The target is small ribosomal subunit protein uS11c.

Target sequence: MKKSKRTDRKGSIHIQSTFNNTLITVSDAQGACVCWSSAGLVGFKGAKKGTPFAAGMAAEKVAQLAKDQGMKQVDVFVKGPGAGRETAIRALEAAGLQITSIQDVTGIPHNGCRPPKRRRV

Starting binder sequence: GKSGAEAEREYREFLELRGMFLEILPEMREYVRETLAPKTVESWDRRIDRMERLAEKARNKEEVERLIEEFHQ

In silico complex, binder last:
Amino acid sequence: MKKSKRTDRKGSIHIQSTFNNTLITVSDAQGACVCWSSAGLVGFKGAKKGTPFAAGMAAEKVAQLAKDQGMKQVDVFVKGPGAGRETAIRALEAAGLQITSIQDVTGIPHNGCRPPKRRRV
Amino acid sequence: GKSGAEAEREYREFLELRGMFLEILPEMREYVRETLAPKTVESWDRRIDRMERLAEKARNKEEVERLIEEFHQ
Repeated sequence: MKKSKRTDRKGSIHIQSTFNNTLITVSDAQGACVCWSSAGLVGFKGAKKGTPFAAGMAAEKVAQLAKDQGMKQVDVFVKGPGAGRETAIRALEAAGLQITSIQDVTGIPHNGCRPPKRRRV
Repeated sequence: GKSGAEAEREYREFLELRGMFLEILPEMREYVRETLAPKTVESWDRRIDRMERLAEKARNKEEVERLIEEFHQ
């Protein structure tokens, strides 16, 4: 049973789409992660992996979790290609979150957060 | 117990789930470092490091599923 917790009415949702998966993360205005899900994990449990349907299911799940904590408005940040990201956005809206902005950040360079562990194969 | 085809399918499912989780962890780290408050980043970095190590050691699908559940909070 999840602990009941309230969060700010406004937050941010990041949709990170790769070739194999769509990761959806929700953060509050204080810089804490509220919840997350992914199309790959949802698809592994029954829906076809990598489909827009799985991305939509993941988005619906996190939207409900965020709403349960009091979130109503979100800024959406989208990275990466694919039909899964559009389906995820529609699912967030259909779940009742008010999307106040959508920004596509595809192509913004990573700041090097993942250091190279190995130079060679 | 299981048929050879079923055992092979389960092993492939394990590899796919573990591979997917191992791909999610760097994406999650990127999100954490770019989005969350600095005090939270340190905690998340340690969590992700731990999950990477445990996922690499996982031997079956059930173990990976437990790690994913733990990571969800």

Every structure here is computed, and every statement about binding comes from a predicted interface rather than a measurement.

The first variant makes the replacement Glu65→Gly in the starting binder, which serves as the reference until a variant outranks it. Glu65 sits in helix 3 and only grazes the target's Phe44. The variant ranks far lower, and no reliable bound arrangement is predicted. So faint a contact hardly explains the drop; glycine may instead destabilize the helix by making its backbone more flexible.

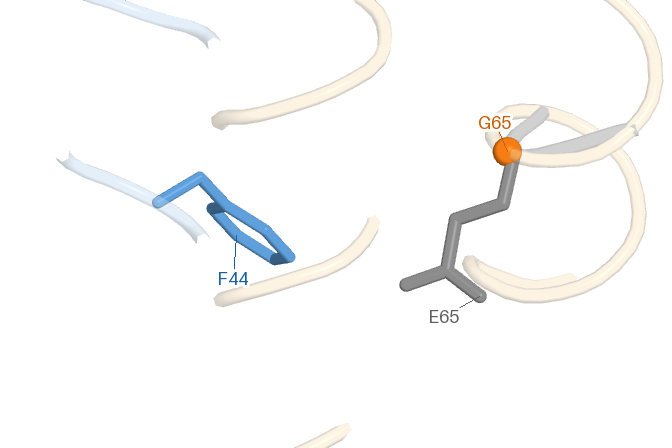
Glu65→Gly near target Phe44, with the variant laid onto the reference pose, the old side chain in gray, the new residue in orange and the target in blue. In every panel, a dashed line is a polar contact in that particular model; the description keeps to bonds found in a majority of the models.

Tyr31→Asn changes a residue of binder helix 1 that rests against the target's His14, Thr25 and Cys33. This variant is predicted to bind worse. Its placement on the target is uncertain, but a short, polar amide probably cannot cover the surface that the tyrosine ring spans.

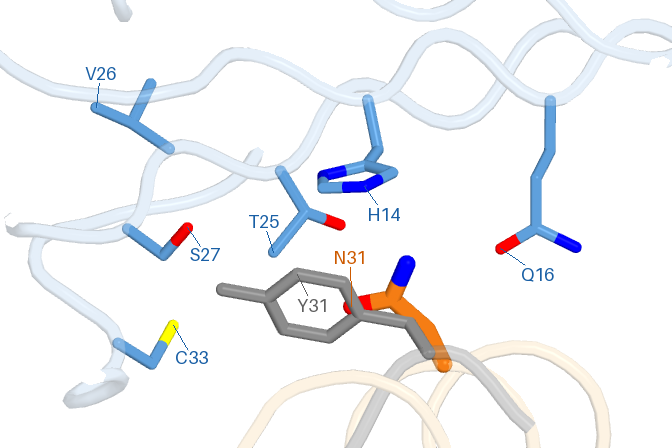
Tyr31→Asn, with target His14, Thr25, Ser27 and Cys33.

Leu17→Ile and Met20→Tyr come together in helix 1. In the reference, Leu17 touches target Phe44, while Met20 lies against target Gly40 and Leu41. The pair is computed to be highly unfavorable, and the model settles on no dependable complex. A rigid tyrosine may crowd the target helix, or isoleucine's branch may fit poorly at position 17; the effects cannot be separated.

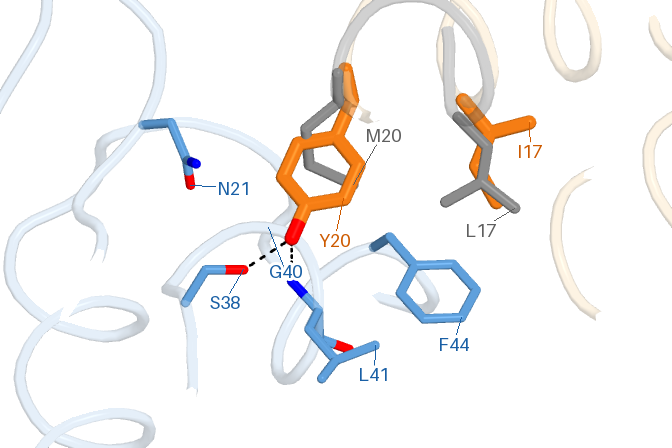
Leu17→Ile and Met20→Tyr beside target Gly40, Leu41 and Phe44.

Tyr31→Gln puts a longer amide in place of the ring that meets target His14, Thr25 and Cys33. The result ranks lower than the reference. Gln31 hydrogen-bonds to the target's His14 backbone and Thr25, and touches His14 and Leu23, but does not contact Cys33. Elsewhere, binder Met20 loses target Leu41, binder Met28 loses target Thr25, and binder His72 loses its hydrogen bond to the target's Trp36 backbone. The new hydrogen bonds apparently do not repay the lost packing.

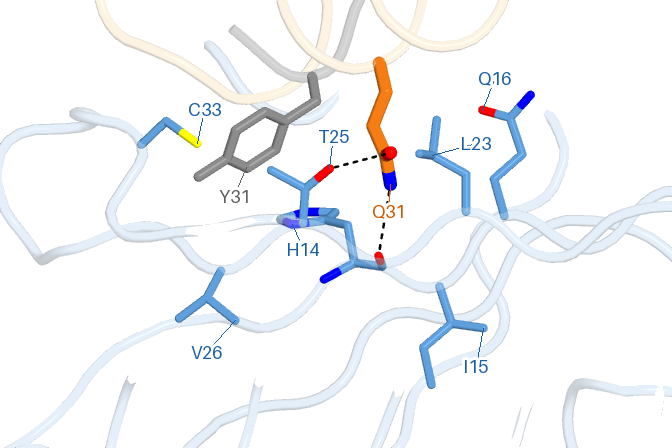
Tyr31→Gln among target His14, Leu23, Thr25 and Cys33.

The next variant combines Met28→Phe and Tyr31→Phe in helix 1. Met28 contacts target Thr25 and Trp36, next to the patch that Tyr31 covers. A much weaker binder is expected, with no trustworthy position on the target. A ring at 28 may be too bulky for the space methionine fills, and the missing hydroxyl at 31 may also matter.

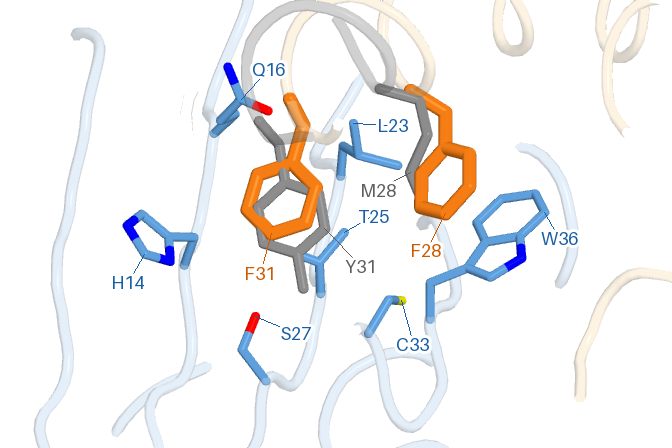
Met28→Phe and Tyr31→Phe, with target His14, Thr25, Cys33 and Trp36.

Met20→Ile alters only the helix 1 side chain lying against target Gly40 and Leu41. This variant ranks far higher and becomes the reference. Ile20 keeps those contacts and also reaches target Phe44. Binder Glu16 now touches target Lys49, although binder His72 gives up its hydrogen bond to the Trp36 backbone. Compact, branched isoleucine probably fits this hydrophobic patch more snugly, and it has less flexibility to lose on binding than methionine.

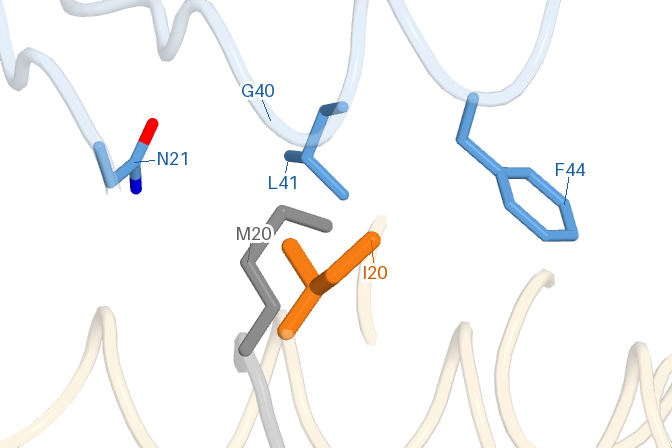
Met20→Ile next to target Gly40, Leu41 and Phe44.

With Ile20 in place, Glu27→Lys reverses a charge in helix 1. Glu27 hydrogen-bonds with target Gln16, partly through backbone atoms, and leans on target Thr18. Predicted binding is far worse. Lys27 finds no lasting partner, the binder shifts on the target, and binder Glu16 loses its packing and salt bridge with target Lys49. A long, positive side chain seems poorly suited to the site beside Gln16.

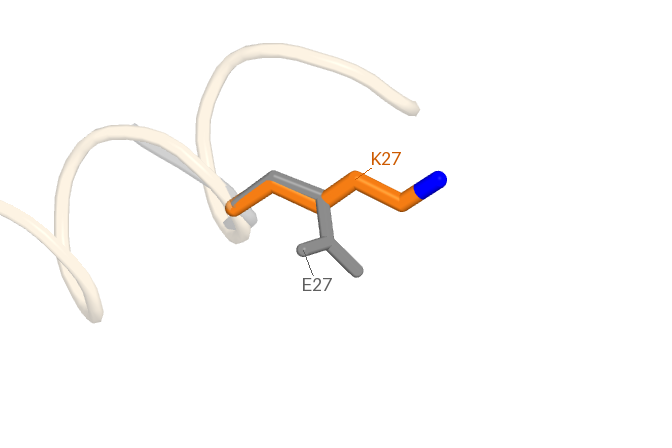
Glu27→Lys, with the reference binder laid onto the new pose and no target residue close enough to draw.

Glu13→Val in helix 1 is paired with His72→Tyr in helix 3. Glu13 touches target Phe44, and His72 touches target Trp36. Together the replacements rank far below the reference, leaving the bound geometry unresolved. Valine is a poor helix former and tyrosine needs more room than histidine, so either could be responsible.

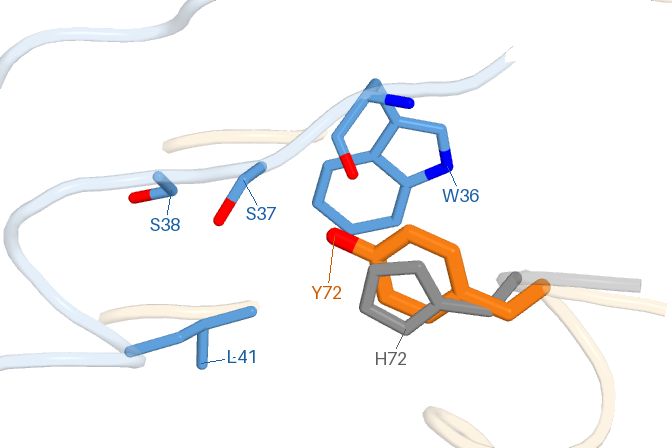
His72→Tyr near target Trp36, Ser38 and Leu41, with the variant laid onto the reference pose.

Tyr31→Arg replaces a ring that, in the current reference, hydrogen-bonds to target Ser27 as well as covering His14, Thr25 and Cys33. The replacement is computed to be strongly unfavorable. No contacts can be assigned with confidence, but a flexible, charged side chain is probably costly to bury where a flat, neutral ring lies.

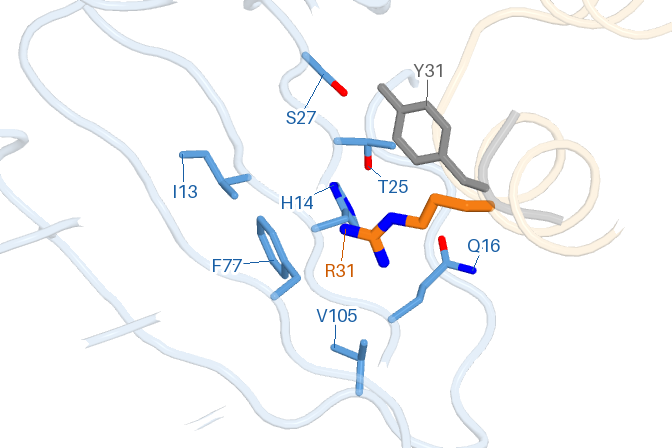
Tyr31→Arg laid onto the reference pose, with target His14, Gln16, Thr25 and Ser27.

Another variant carries Glu30→Arg in helix 1 and Ala37→Asn in the loop that follows. Glu30 forms a salt bridge with target Lys79, while Ala37 sits against target Gly31 and shares a backbone-to-backbone hydrogen bond with it. The variant is predicted to bind better, and both replacements pass into the reference. Asn37 preserves the Gly31 contacts, Arg30 merely brushes Lys79, and binder Glu16 stops packing against target Lys49. These contacts do not explain the gain, and neither replacement can be credited alone.

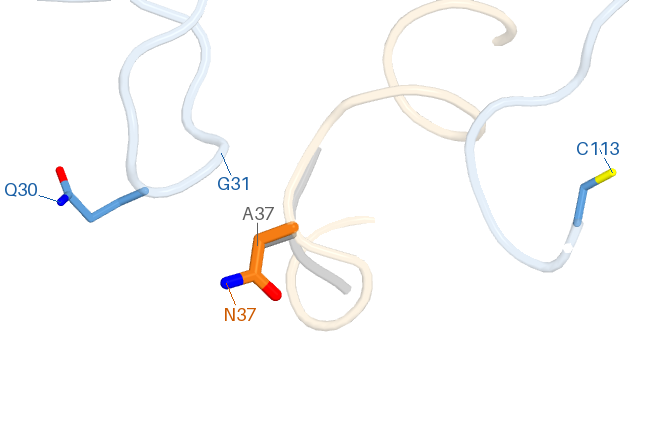
Ala37→Asn beside target Gln30 and Gly31.

Glu27→Met puts an uncharged side chain at the position that hydrogen-bonds to target Gln16 and touches Thr18. It ranks far lower than the new reference. Met27 makes no persistent contact, the binder moves to a different pose, and binder Asn37 no longer packs against target Gly31. In this background, glutamate's polar contacts may be needed to hold the binder in register.

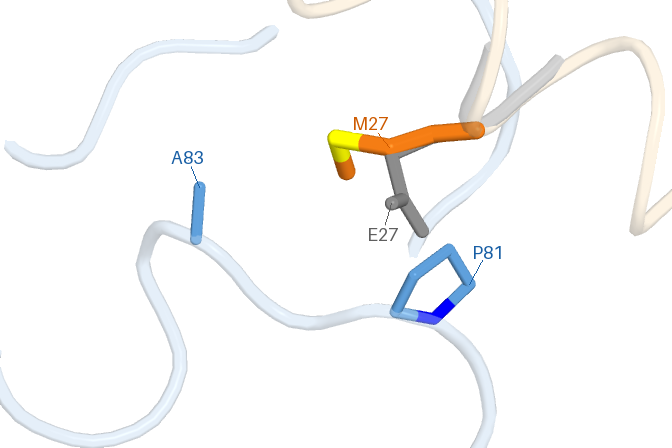
Glu27→Met near target Pro81 and Ala83, with the reference binder laid onto the new pose.

Ile20→Lys introduces a charge where the binder meets target Gly40, Leu41 and Phe44. This is expected to be a far weaker binder, and its docking is uncertain. The likely cost is stripping water from lysine's amino group against a nonpolar patch that offers nothing in return.

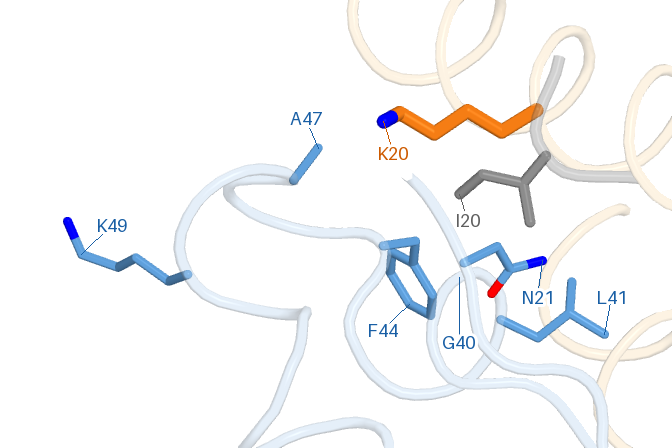
Ile20→Lys, with target Gly40, Leu41, Phe44 and Lys49.

Ile20→Phe and Glu27→Thr change the helix 1 contacts with target Gly40, Leu41 and Phe44 and with target Gln16 and Thr18, respectively. The combination ranks much lower and yields no convincing complex. Phenylalanine may be too large at 20, which would agree with the earlier tyrosine variant, while threonine may be too short at 27. Neither aromatic residue is tried alone at 20, so that size limit remains tentative.

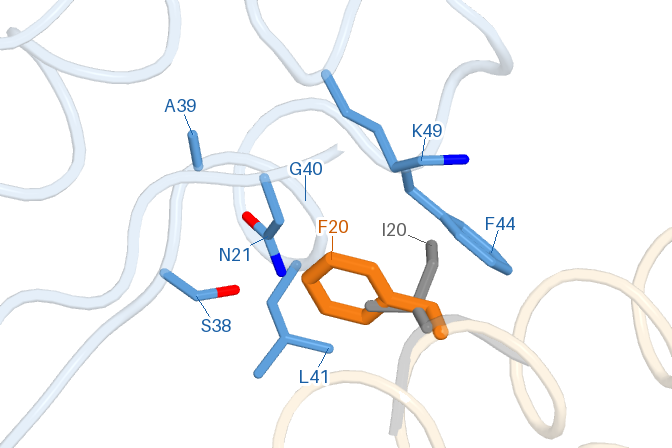
Ile20→Phe laid onto the reference pose, near target Gly40, Leu41 and Phe44.

Thr40→Tyr enlarges a helix 2 residue that has no consistent contact with the target. The replacement is computed to be favorable and joins Ile20, Arg30 and Asn37 in the reference. Tyr40 lies against Gly31 and Ala32, in the target loop already held by binder Leu36 and Asn37. The ring probably bridges a gap that threonine cannot, and such small target residues leave room for it to approach the backbone.

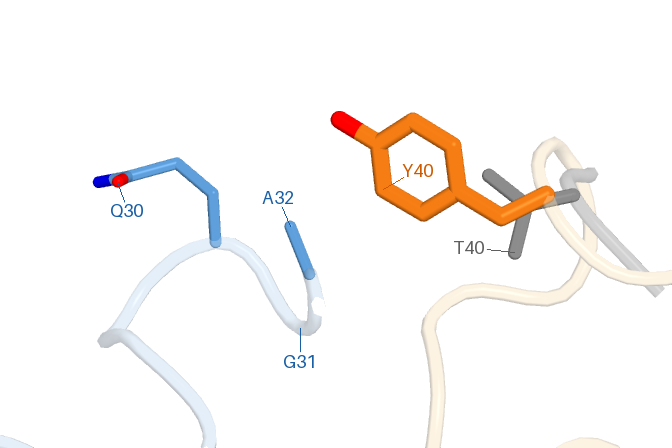
Thr40→Tyr beside target Gln30, Gly31 and Ala32.

Glu27→Met is now made in the reference containing Tyr40, where Glu27 still bonds to target Gln16 and touches Thr18. The variant ranks about the same, so the reference keeps glutamate. Met27 retains the backbone hydrogen bond with Gln16 and nestles among target Gln16, Thr18, Asn21 and Leu23. Tyr40 may steady the pose enough for this packing to stand in for glutamate's other hydrogen bonding. The same replacement can thus fare very differently depending on the rest of the binder.

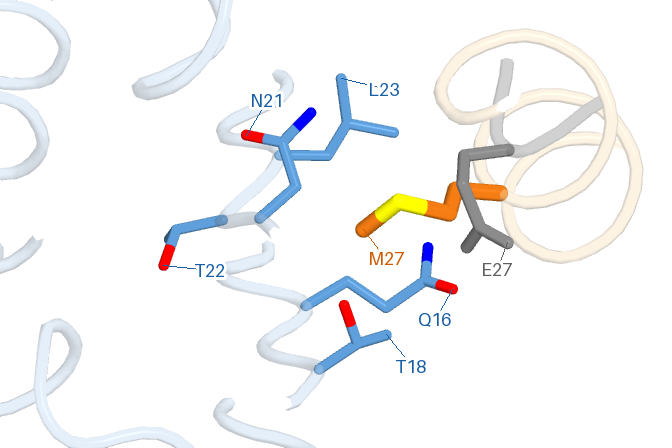
Glu27→Met among target Gln16, Thr18, Asn21 and Leu23.

Tyr31→His places a smaller, more polar ring where tyrosine covers target His14, Thr25 and Cys33 and bonds to Ser27. Binding is predicted to be much worse. His31 touches target His14, Leu23 and Thr25 and hydrogen-bonds to Thr25, but misses Cys33 and Ser27. Binder Glu27 trades its bonds with target Gln16 for one with Asn21, binder Ile20 loses target Leu41, and binder His72 picks up target Lys61. The smaller ring seems to settle differently, disturbing contacts well along the helix.

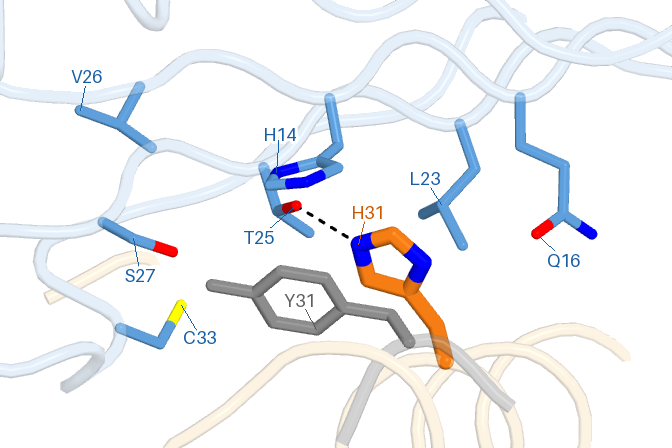
Tyr31→His, with target His14, Leu23, Thr25, Ser27 and Cys33.

Met28→Leu and His72→Val alter binder residues that share target Trp36. Met28 also touches target Leu23 and Thr25, and in this reference His72 hydrogen-bonds to the Trp36 backbone. The variant ranks far lower. Both new side chains still touch Trp36, but those other contacts disappear, as do binder Ile20's contact with target Leu41 and a hydrogen bond from binder Glu27 to target Gln16. Shorter reach at either position could account for the decline.

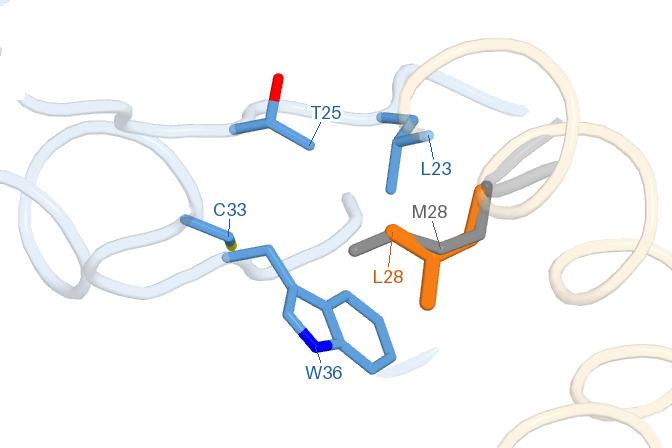
Met28→Leu near target Leu23, Thr25 and Trp36.

Glu16→Phe in helix 1 accompanies Asn37→His in the loop. Glu16 rests on target Phe44, and Asn37 holds target Gly31 through packing and a backbone hydrogen bond. The prediction is for a weaker binder. Both new residues keep their predecessors' contacts, but binder Ile20 loses Phe44. Phe16 may compete with Ile20 for that ring, although an effect of His37 cannot be excluded.

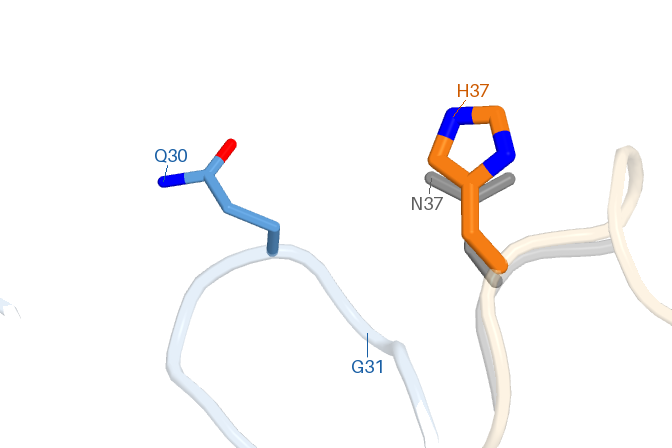
Asn37→His beside target Gln30 and Gly31.

The best design overall carries Met20→Ile, Glu30→Arg, Ala37→Asn and Thr40→Tyr. It ranks far higher than the starting binder, and its interface is predicted with confidence.

Final binder sequence: GKSGAEAEREYREFLELRGIFLEILPEMRRYVRETLNPKYVESWDRRIDRMERLAEKARNKEEVERLIEEFHQ

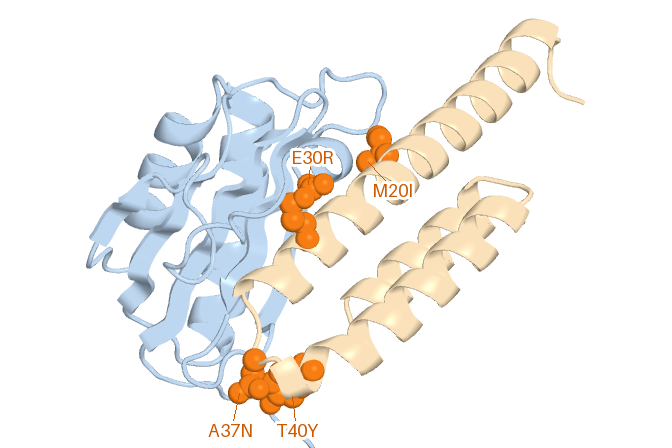
The whole final complex, with the target in pale blue, the binder in pale orange and the side chains that differ from the start as orange spheres.

The predictions favor a binder whose helix 1 carries most of the interface with closely fitted side chains. Position 20 does best with a compact hydrophobic residue, isoleucine, against target Gly40, Leu41 and Phe44. Position 31 favors tyrosine, whose ring covers target His14, Thr25 and Cys33 while its hydroxyl reaches Ser27. Glutamate at 27 suits target Gln16, with methionine matching it only once Tyr40 is present. Methionine at 28 spans target Leu23, Thr25 and Trp36, though its alternatives appear only in paired replacements.

Around that helix, the favored design holds the target's Gly31 and Ala32 loop with Leu36, the backbone of residue 37 and a tyrosine ring at 40, while Phe71 and His72 of helix 3 meet target Trp36. Arg30 and Asn37 are supported only as a pair. The predictions argue against positive charge at 20, 27 or 31, smaller polar residues at 31 and glycine at 65 in helix 3, and, less certainly, against aromatic bulk at 20 or 28.